The target is holo-[acyl-carrier-protein] synthase from Eubacteriales.

Target sequence: MIYGIGVDMVDISEFENLVKKLGKCFIEATFTKKEVELSVQHPEPIRFLAERFAVKEAVFKAIAHHTKAKTFDFRIVETLDDEARKPYVSINDSFKLIVEEAGICSIMVSLAKEKDYTIAFVIAQGA

Starting nanobody, numbered sequentially along its chain: QVQLQESGGGLVQAGGSLRLSCAASGSDLSDYIVDWDRQAPGKQRELVATILGFSSKVYADSVKGRFTISRDNAKNTVYLQMNSLKPEDTAVYYCNAHNISRAGPGSDYWGQGTQVTVSS

Predicted starting complex, target first:
Amino acid sequence: MIYGIGVDMVDISEFENLVKKLGKCFIEATFTKKEVELSVQHPEPIRFLAERFAVKEAVFKAIAHHTKAKTFDFRIVETLDDEARKPYVSINDSFKLIVEEAGICSIMVSLAKEKDYTIAFVIAQGA
Amino acid sequence: QVQLQESGGGLVQAGGSLRLSCAASGSDLSDYIVDWDRQAPGKQRELVATILGFSSKVYADSVKGRFTISRDNAKNTVYLQMNSLKPEDTAVYYCNAHNISRAGPGSDYWGQGTQVTVSS
Repeated sequence: MIYGIGVDMVDISEFENLVKKLGKCFIEATFTKKEVELSVQHPEPIRFLAERFAVKEAVFKAIAHHTKAKTFDFRIVETLDDEARKPYVSINDSFKLIVEEAGICSIMVSLAKEKDYTIAFVIAQGA
Repeated sequence: QVQLQESGGGLVQAGGSLRLSCAASGSDLSDYIVDWDRQAPGKQRELVATILGFSSKVYADSVKGRFTISRDNAKNTVYLQMNSLKPEDTAVYYCNAHNISRAGPGSDYWGQGTQVTVSS
């Protein structure tokens, strides 16, 4: 059963401006060490992080009505690559608690890429 | 176009508290990343606190544990609660809004600032 859908769009140049303004503090507060490590391996690290930022926003939008949490640490929503280099939302220890509370059994993600922006689309499914 | 108006500044003794408000008109702040920045005389503007997305919060190390940023979407207002104030917190405090999570051009809007003065 689909429990929620989330969509978010990020302007790459505006994301880059935000990173320049807020610096390392923003990166460390928003992204996991694994996400940062993956970004430095990517030919366009800023675009890579902007995509993960859009996923974090889209996930929250998809699940907000199924959880009691009023605030989210962005690092709870971690997006990694599988062996085929496809993005997936990791169910780490912190996120597992939220997912179980909400009765969600899977989070599906798709990214659309354009020159100037990226779109994240998320489906949250339950049993 | 967004218009931002800061308020709540003033003179306070060290150890005191103030709450700054950033009220918006022309657009819904819930769609924006909102910062509080400050600028002391003769120094560069520096980040104090940011509220991101729905509720993620970032603080400068110098204010962590003392300042709290919050958002009231019903009032279209972002707040900065400043506790345990120190003389080095003396500055003009500015509200800034960014819109990077929506279709369309991003924008960078600033308020005119509110003076905070902390006396020893």

All structures and binding outcomes here are computed predictions, with no measurements behind them.

## Round 1: D35E/S101I

The binder's Asp35 forms a salt bridge with target Lys21, and its Ser101, in CDR3, grazes target Asp8 and Met9. What does D35E/S101I do?

Predicted affinity falls, and the starting design remains the baseline. The variant has no reliable modelled position, so its contacts are unknown. Glutamate may overreach the salt bridge, or isoleucine may crowd the target.

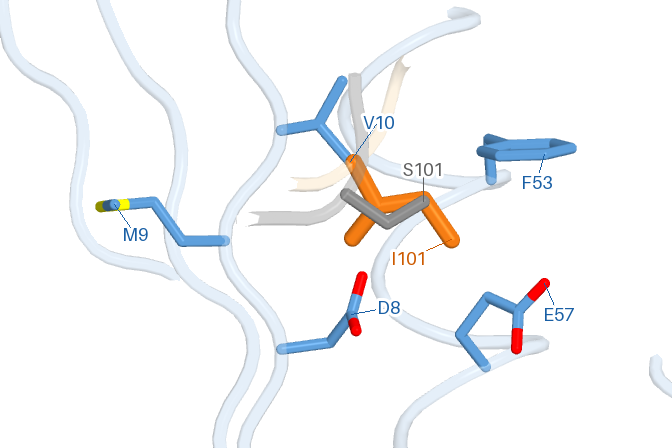
S101I near target Asp8, Met9 and Glu57, with the old side chain gray, the new one orange and target residues blue. Only one of the repeated predictions is pictured each time, with dashes for its possible hydrogen bonds; the description keeps to bonds found in a majority of the models.

## Round 2: D35E/L52R/S55V/G104P

Binder Asp35 pairs with target Lys21, and binder Leu52 rests on target Phe26 and Phe74. Binder Ser55 touches target Thr71 and hydrogen-bonds to the Phe72 backbone, while binder Gly104 brushes target Asp11. How does D35E/L52R/S55V/G104P fare?

It is predicted to bind worse and is dropped. No dependable complex emerges. Placing charged arginine against aromatic rings is a plausible cause, but the replacements cannot be separated.

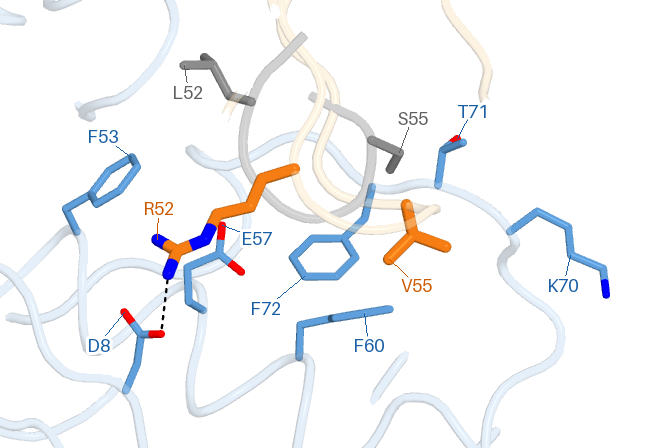
S55V and L52R, with target residues including Phe53, Phe60, Thr71 and Phe72.

## Round 3: R102Y

Arg102, in the binder's CDR3, only skims target Met9. What happens when R102Y trades its charge for an aromatic ring?

Predicted affinity is about unchanged, and the baseline stays. Tyrosine also just skims Met9, so the ring apparently finds little to pack against. Elsewhere, binder Ser56 and His98 lose some contacts without an evident net cost.

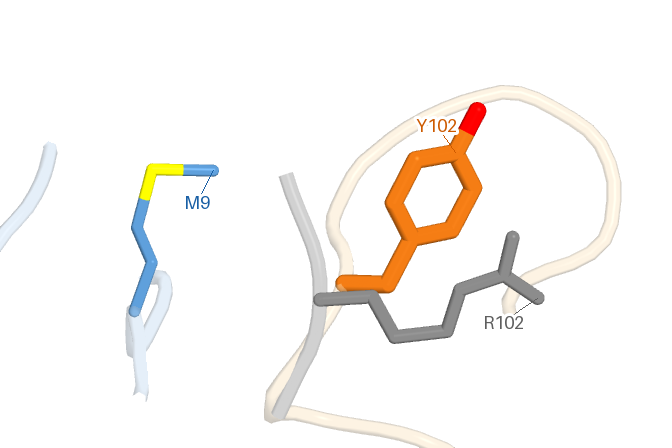
R102Y beside target Met9.

## Round 4: S55A/G106F

Binder Ser55, in CDR2, contacts target Thr71 and the Phe72 backbone, whereas binder Gly106 has no lasting partner. What follows from S55A/G106F?

The pair is predicted to be tolerated, with no real gain, and is not kept. Ala55 lacks the hydrogen-bonding hydroxyl and only grazes target Thr71 and Asp73, while Phe106 lies against target Glu14. Gains and losses may cancel, including shifts in the contacts of binder Ser56 and His98.

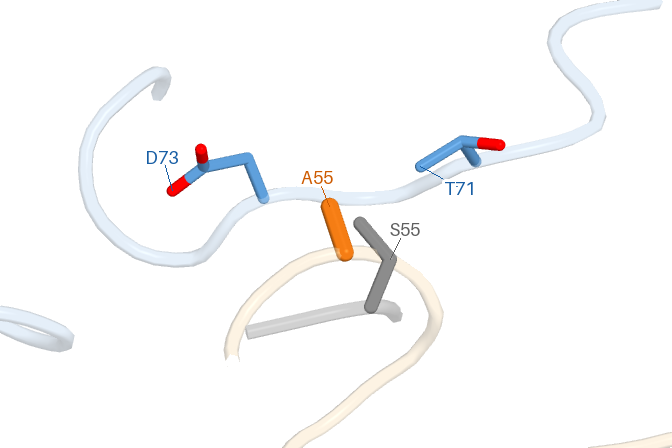
S55A near target Thr71 and Asp73, with the old binder laid onto the new pose.

## Round 5: G104P

The binder's Gly104 lightly touches target Asp11. What is the effect of stiffening CDR3 with G104P?

The replacement is predicted to be harmless but no improvement, so the baseline holds. Pro104 makes no consistent contact, though neighbouring Pro105 now meets target Asp11. Lost contacts at binder Ser55, Ser56 and Asn96 may offset that gain.

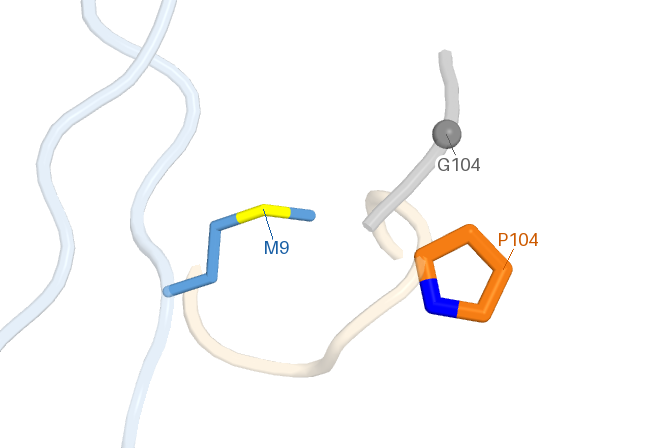
G104P, shown with target Met9.

## Round 6: Y32F/S56Q

Binder Tyr32, in CDR1, has no regular contact with the target. Binder Ser56, in CDR2, touches target Phe74 and hydrogen-bonds to its backbone. How does Y32F/S56Q compare?

Predicted affinity rises, and both replacements enter the baseline. Gln56 hydrogen-bonds to the backbone of target Ala29 and lies against Ala29 and Asp73, while Phe32 remains uninvolved. Glutamine's longer reach is a plausible explanation, although this round does not isolate it.

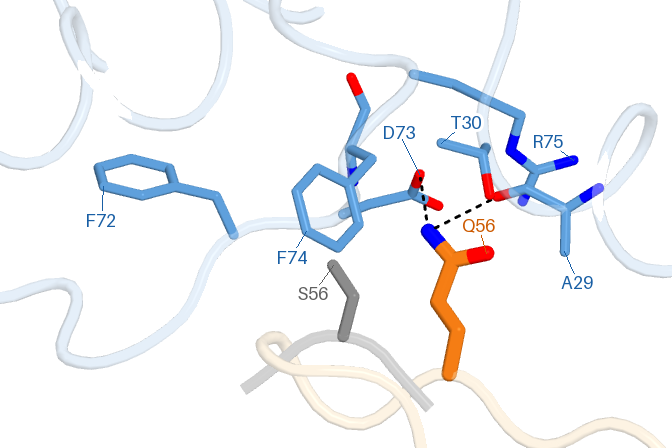
S56Q among target residues including Ala29, Asp73 and Phe74.

## Round 7: G53P/H98K/R102G/A103W

Binder Gly53, His98 and Arg102 make glancing contact with target Phe74, Lys21 and Asp11, respectively, and binder Ala103 has no stable partner. What does G53P/H98K/R102G/A103W bring?

The set is predicted to be advantageous and becomes the baseline. The contacts do not explain why: Pro53 and Gly102 touch the target only lightly, Trp103 finds no firm contact, and Lys98 puts a positive charge near target Lys21. Altered loop shape may contribute, but no single replacement can be credited.

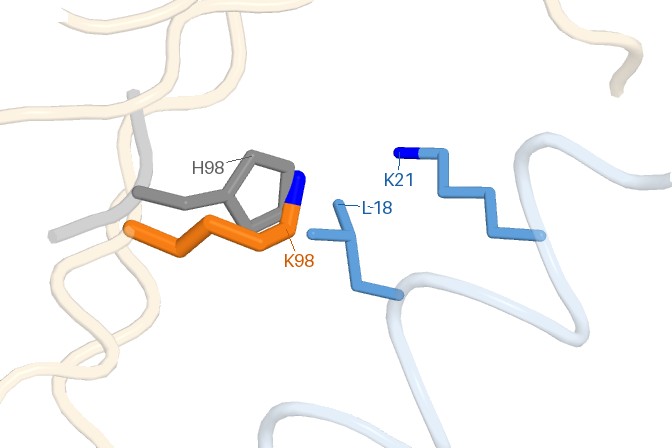
H98K beside target Leu18 and Lys21.

## Round 8: S101I

Binder Ser101 now just brushes target Met9. What does S101I do on its own?

Predicted affinity falls sharply, so serine stays. The variant cannot be placed reliably on the target. Despite its faint contact, this position may lack room for a branched side chain or need a small polar one. The same replacement could account for the loss in round 1.

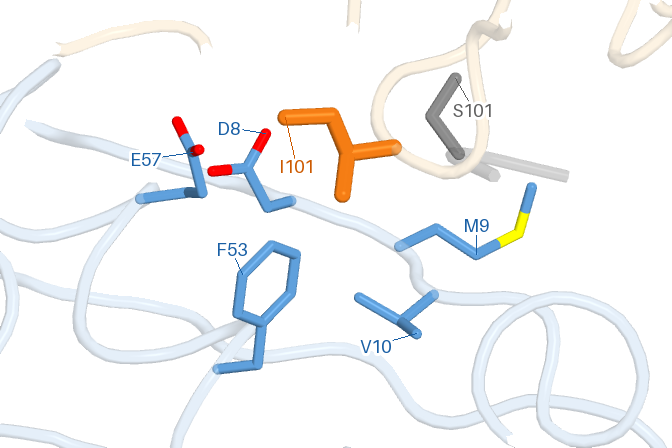
S101I with target Asp8, Met9, Val10, Phe53 and Glu57.

## Round 9: S107G

Ser107, in the binder's CDR3, makes no sustained contact with the target. Does removing its side chain through S107G matter?

Predicted affinity holds about level, and the baseline is retained. Glycine makes no sustained contact either, which suggests that the hydroxyl contributes little here.

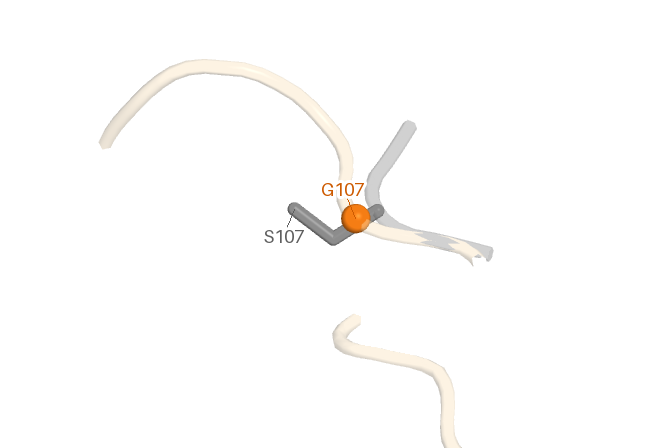
S107G, with no target residue close enough to be drawn.

## Round 10: Q56S/W103L

Binder Gln56 hydrogen-bonds to the backbones of target Ala29 and Phe74 and leans on Phe74. Binder Trp103 has no settled partner. What comes of Q56S/W103L?

The variant is predicted to bind more weakly and is set aside. Ser56 bonds to the backbones of target Phe72 and Phe74, Leu103 meets target Met9, and binder Ser101 gains a hydrogen bond to target Glu57. These additions may fail to make up for the lost reach to Ala29, though removing tryptophan could also matter.

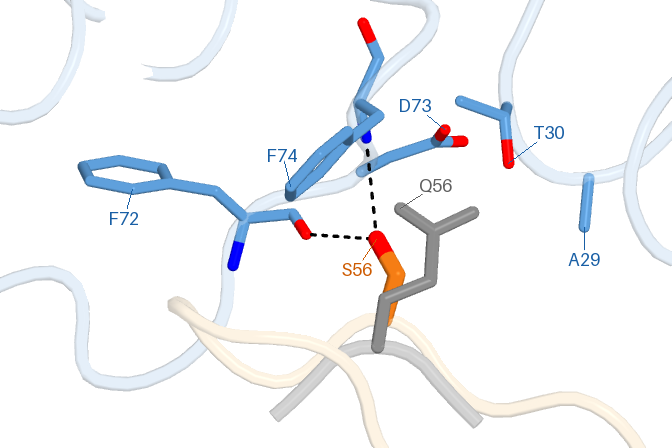
Q56S near target Ala29, Phe72 and Phe74.

## Round 11: L52D/Y59N

In the binder's CDR2, Leu52 nestles among target Phe26, Phe53 and Phe74, and Tyr59 grazes target Cys25. How does L52D/Y59N turn out?

It is predicted to be severely damaging and is discarded. No trustworthy binding geometry results. Burying aspartate's charge among aromatic rings would probably be costly, echoing arginine in round 2, although neither replacement is tested alone.

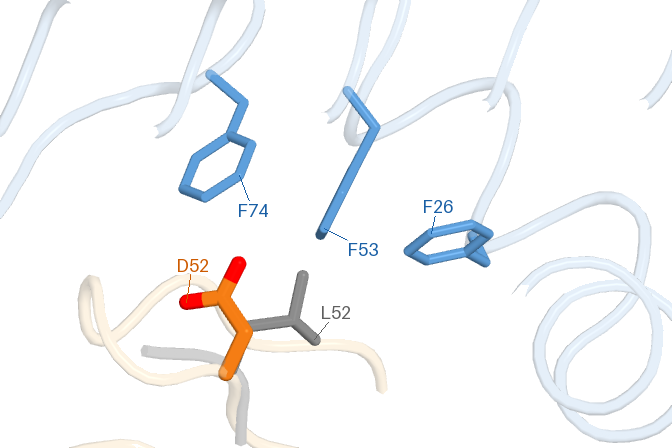
L52D with target Phe26, Phe53 and Phe74, the variant laid onto the earlier design's pose.

## Round 12: D35G/F54L

Binder Asp35 forms its salt bridge with target Lys21. Binder Phe54 sits against target Phe60, Phe72 and Phe74, with a backbone-to-backbone hydrogen bond to Phe72. What does D35G/F54L change?

This pair is predicted to be harmful, leaving the baseline in place. Gly35 loses the salt bridge, and Leu54 keeps target Phe60 and Phe74 but loses Phe72. Either the missing charge or the smaller hydrophobic surface could be responsible.

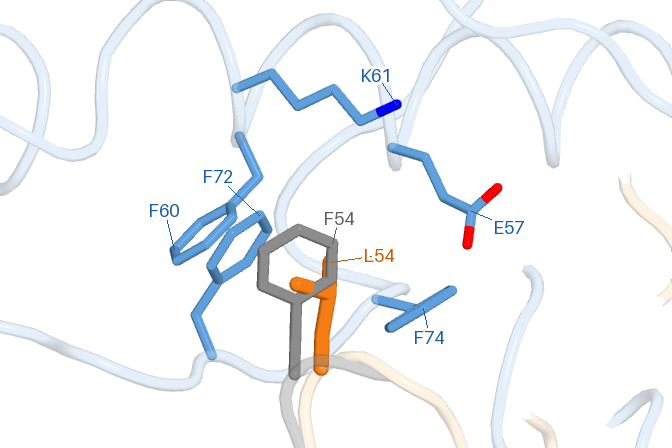
F54L near target Phe60, Phe72 and Phe74.

## Round 13: V58L/S107G

Binder Val58, in CDR2, lies against target Cys25 and Phe26, while binder Ser107 lacks a regular partner. What is the result of V58L/S107G?

The design is predicted to bind much more tightly and becomes the baseline. Leu58 rests on target Phe26, Gly107 brushes target Glu14, and binder Lys98 gains contact with target Leu18. Because S107G alone is neutral in round 9, V58L probably drives the gain, perhaps with glycine's help. The longer leucine may fit the Phe26 ring better.

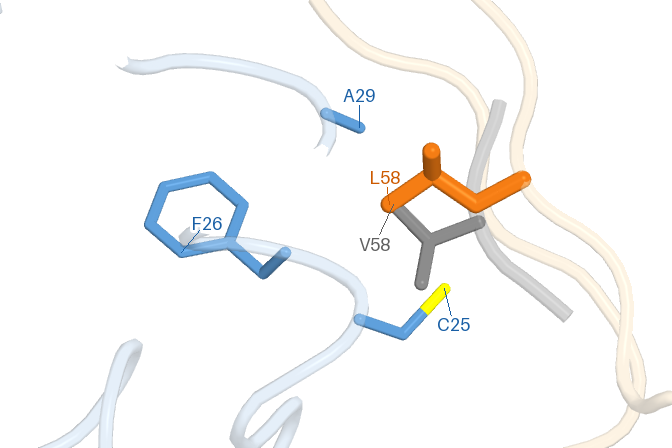
V58L beside target Cys25, Phe26 and Ala29.

## Round 14: Q56S/G107S

Binder Gln56 bridges the backbones of target Ala29 and Phe74 and contacts Asp73 and Phe74. Binder Gly107 skims target Glu14. Where does Q56S/G107S lead?

Predicted affinity falls steeply, and neither replacement is kept. Ser56 merely grazes target Phe72 and Phe74, and Ser107 loses touch with the target. New contacts from binder Leu58 to target Cys25 and binder Ser101 to target Asp8 do not compensate. Together with round 10, this suggests that glutamine's bridge matters.

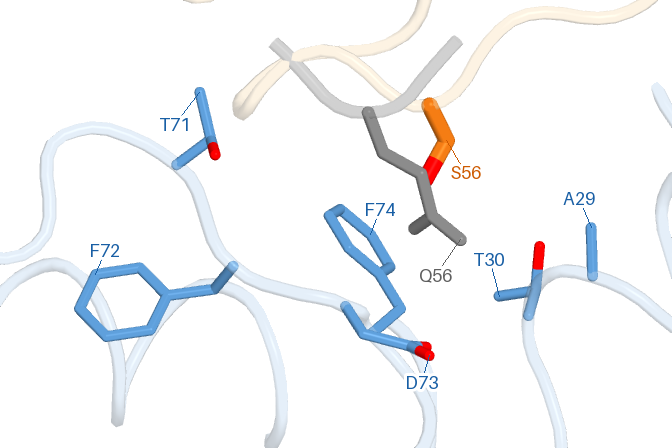
Q56S with target Ala29, Phe72, Asp73 and Phe74.

## Round 15: Q56N/L58I

Binder Gln56 spans target Ala29 and Phe74, and binder Leu58 presses on target Phe26. How do the related side chains of Q56N/L58I perform?

The variant is predicted to bind worse, so the baseline stands. Asn56 still touches target Phe74 but loses the backbone hydrogen bonds, while Ile58 contacts target Phe26 and Ala29. Asparagine is probably too short to bridge the gap, though isoleucine's different branching may contribute.

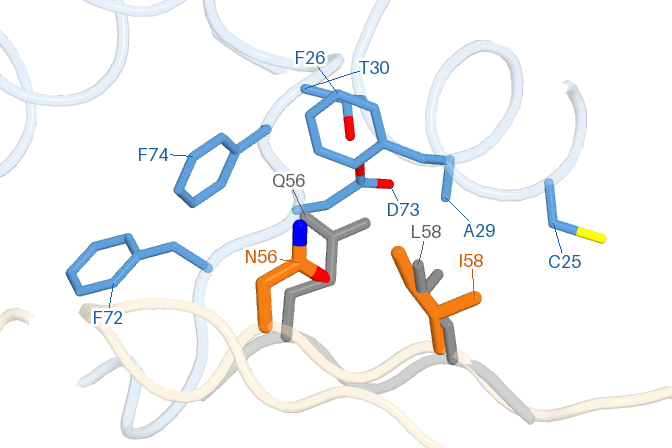
Q56N and L58I near target Phe26, Ala29 and Phe74.

## Round 16: I33V

Ile33, in the binder's CDR1, sits against target Leu18. What happens when I33V trims it by one carbon?

The trim is predicted to be tolerated, without a benefit, and isoleucine stays. Valine still reaches Leu18, so the extra carbon seems dispensable.

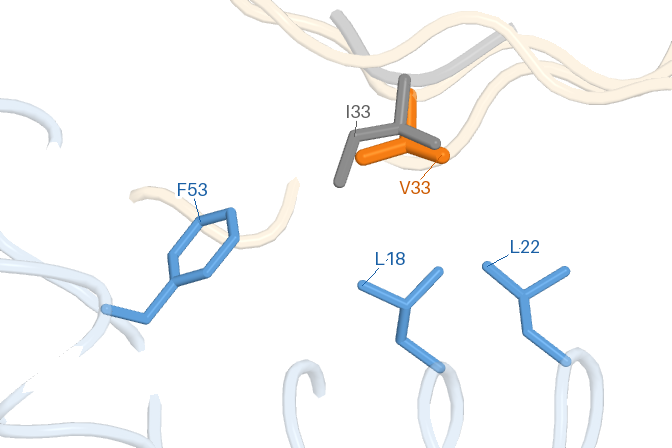
I33V with target Leu18, Leu22 and Phe53.

## Round 17: F54I/S55L/L58A/S101N

Binder Phe54 engages target Phe60, Phe72 and Phe74. Binder Ser55 and Leu58 contact target Thr71 and Phe26, respectively, and binder Ser101 skirts target Met9, Val10 and Asp11. What does F54I/S55L/L58A/S101N do?

The combination is predicted to bind far more weakly and is rejected. With no credible complex to inspect, the cause is uncertain. Losing the ring at 54, shrinking 58 and enlarging 101 are all suspects from earlier rounds, and leucine at 55 may add to the cost.

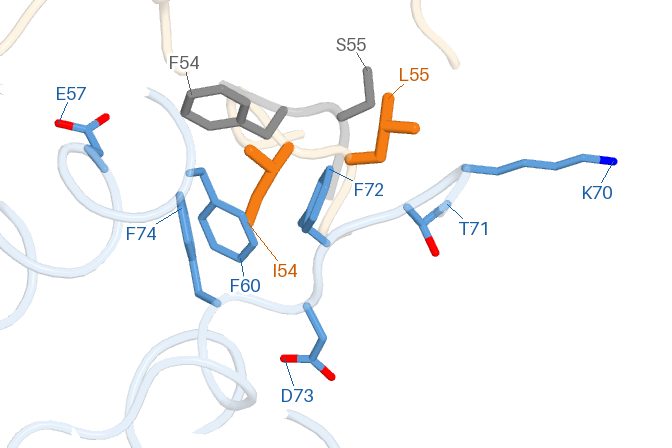
F54I and S55L near target Phe60, Thr71, Phe72 and Phe74.

## Round 18: S55N

Binder Ser55 rests against target Thr71. How does S55N, which exchanges a hydroxyl for an amide, affect the design?

It is predicted to be helpful and joins the baseline. Asn55 also rests against Thr71, so the contacts offer no clear explanation. A somewhat larger polar side chain may fit this target loop more closely.

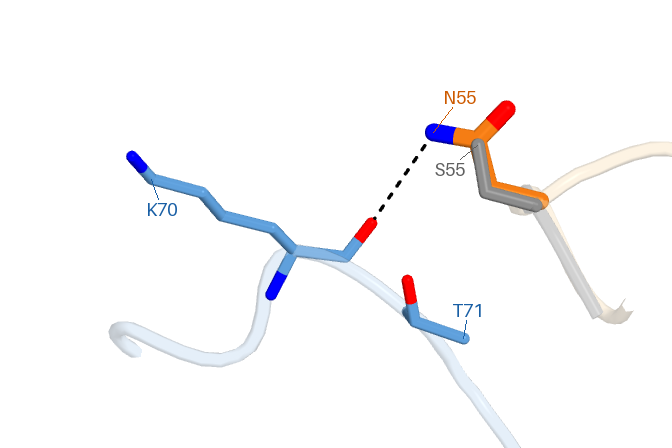
S55N beside target Lys70 and Thr71.

## What the predictions favor

The best design carries Y32F/G53P/S55N/S56Q/V58L/H98K/R102G/A103W/S107G. It is predicted to bind far better than the starting nanobody, with a confidently modelled interface.

Final sequence: QVQLQESGGGLVQAGGSLRLSCAASGSDLSDFIVDWDRQAPGKQRELVATILPFNQKLYADSVKGRFTISRDNAKNTVYLQMNSLKPEDTAVYYCNAKNISGWGPGGDYWGQGTQVTVSS

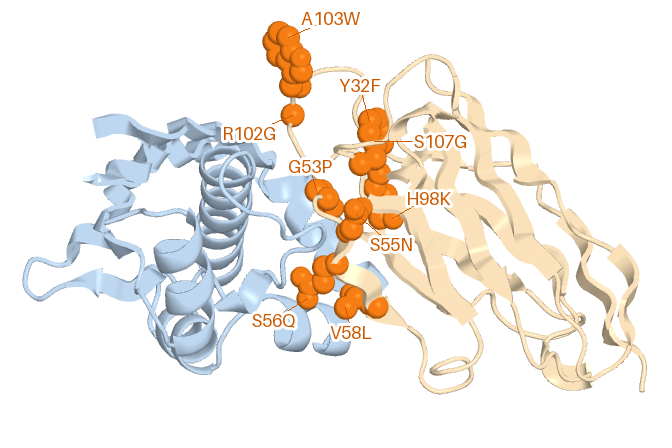
The whole final complex, with the target pale blue, the binder pale orange and side chains that differ from the start as orange spheres.

The predictions favor a CDR2 that covers the target's aromatic residues with hydrophobic side chains: Leu52 on target Phe26 and Phe74, Phe54 among target Phe60, Phe72 and Phe74, and Leu58 on target Phe26. Between them, they favor asparagine at 55 and glutamine at 56, which is long enough to link the backbones of target Ala29 and Phe74.

Binder Asp35, Asp37 and Asn96 surround target Lys21 with acidic and polar groups, while binder Ile33 and Leu47 cover target Leu18 and Leu22. Binder Ile100 lies against target Glu14 and Phe53 and bonds backbone to backbone with Asp11. Positions 37, 47, 96 and 100 are never varied, so their importance is inferred from contacts alone.

Binder positions 33, 102, 104 and 107 each tolerate the replacement tried alone there. The predictions argue most directly against isoleucine in place of the small Ser101. Combined replacements also suggest avoiding charge at 52, shorter side chains at 56, and the loss of Asp35 or the ring at 54.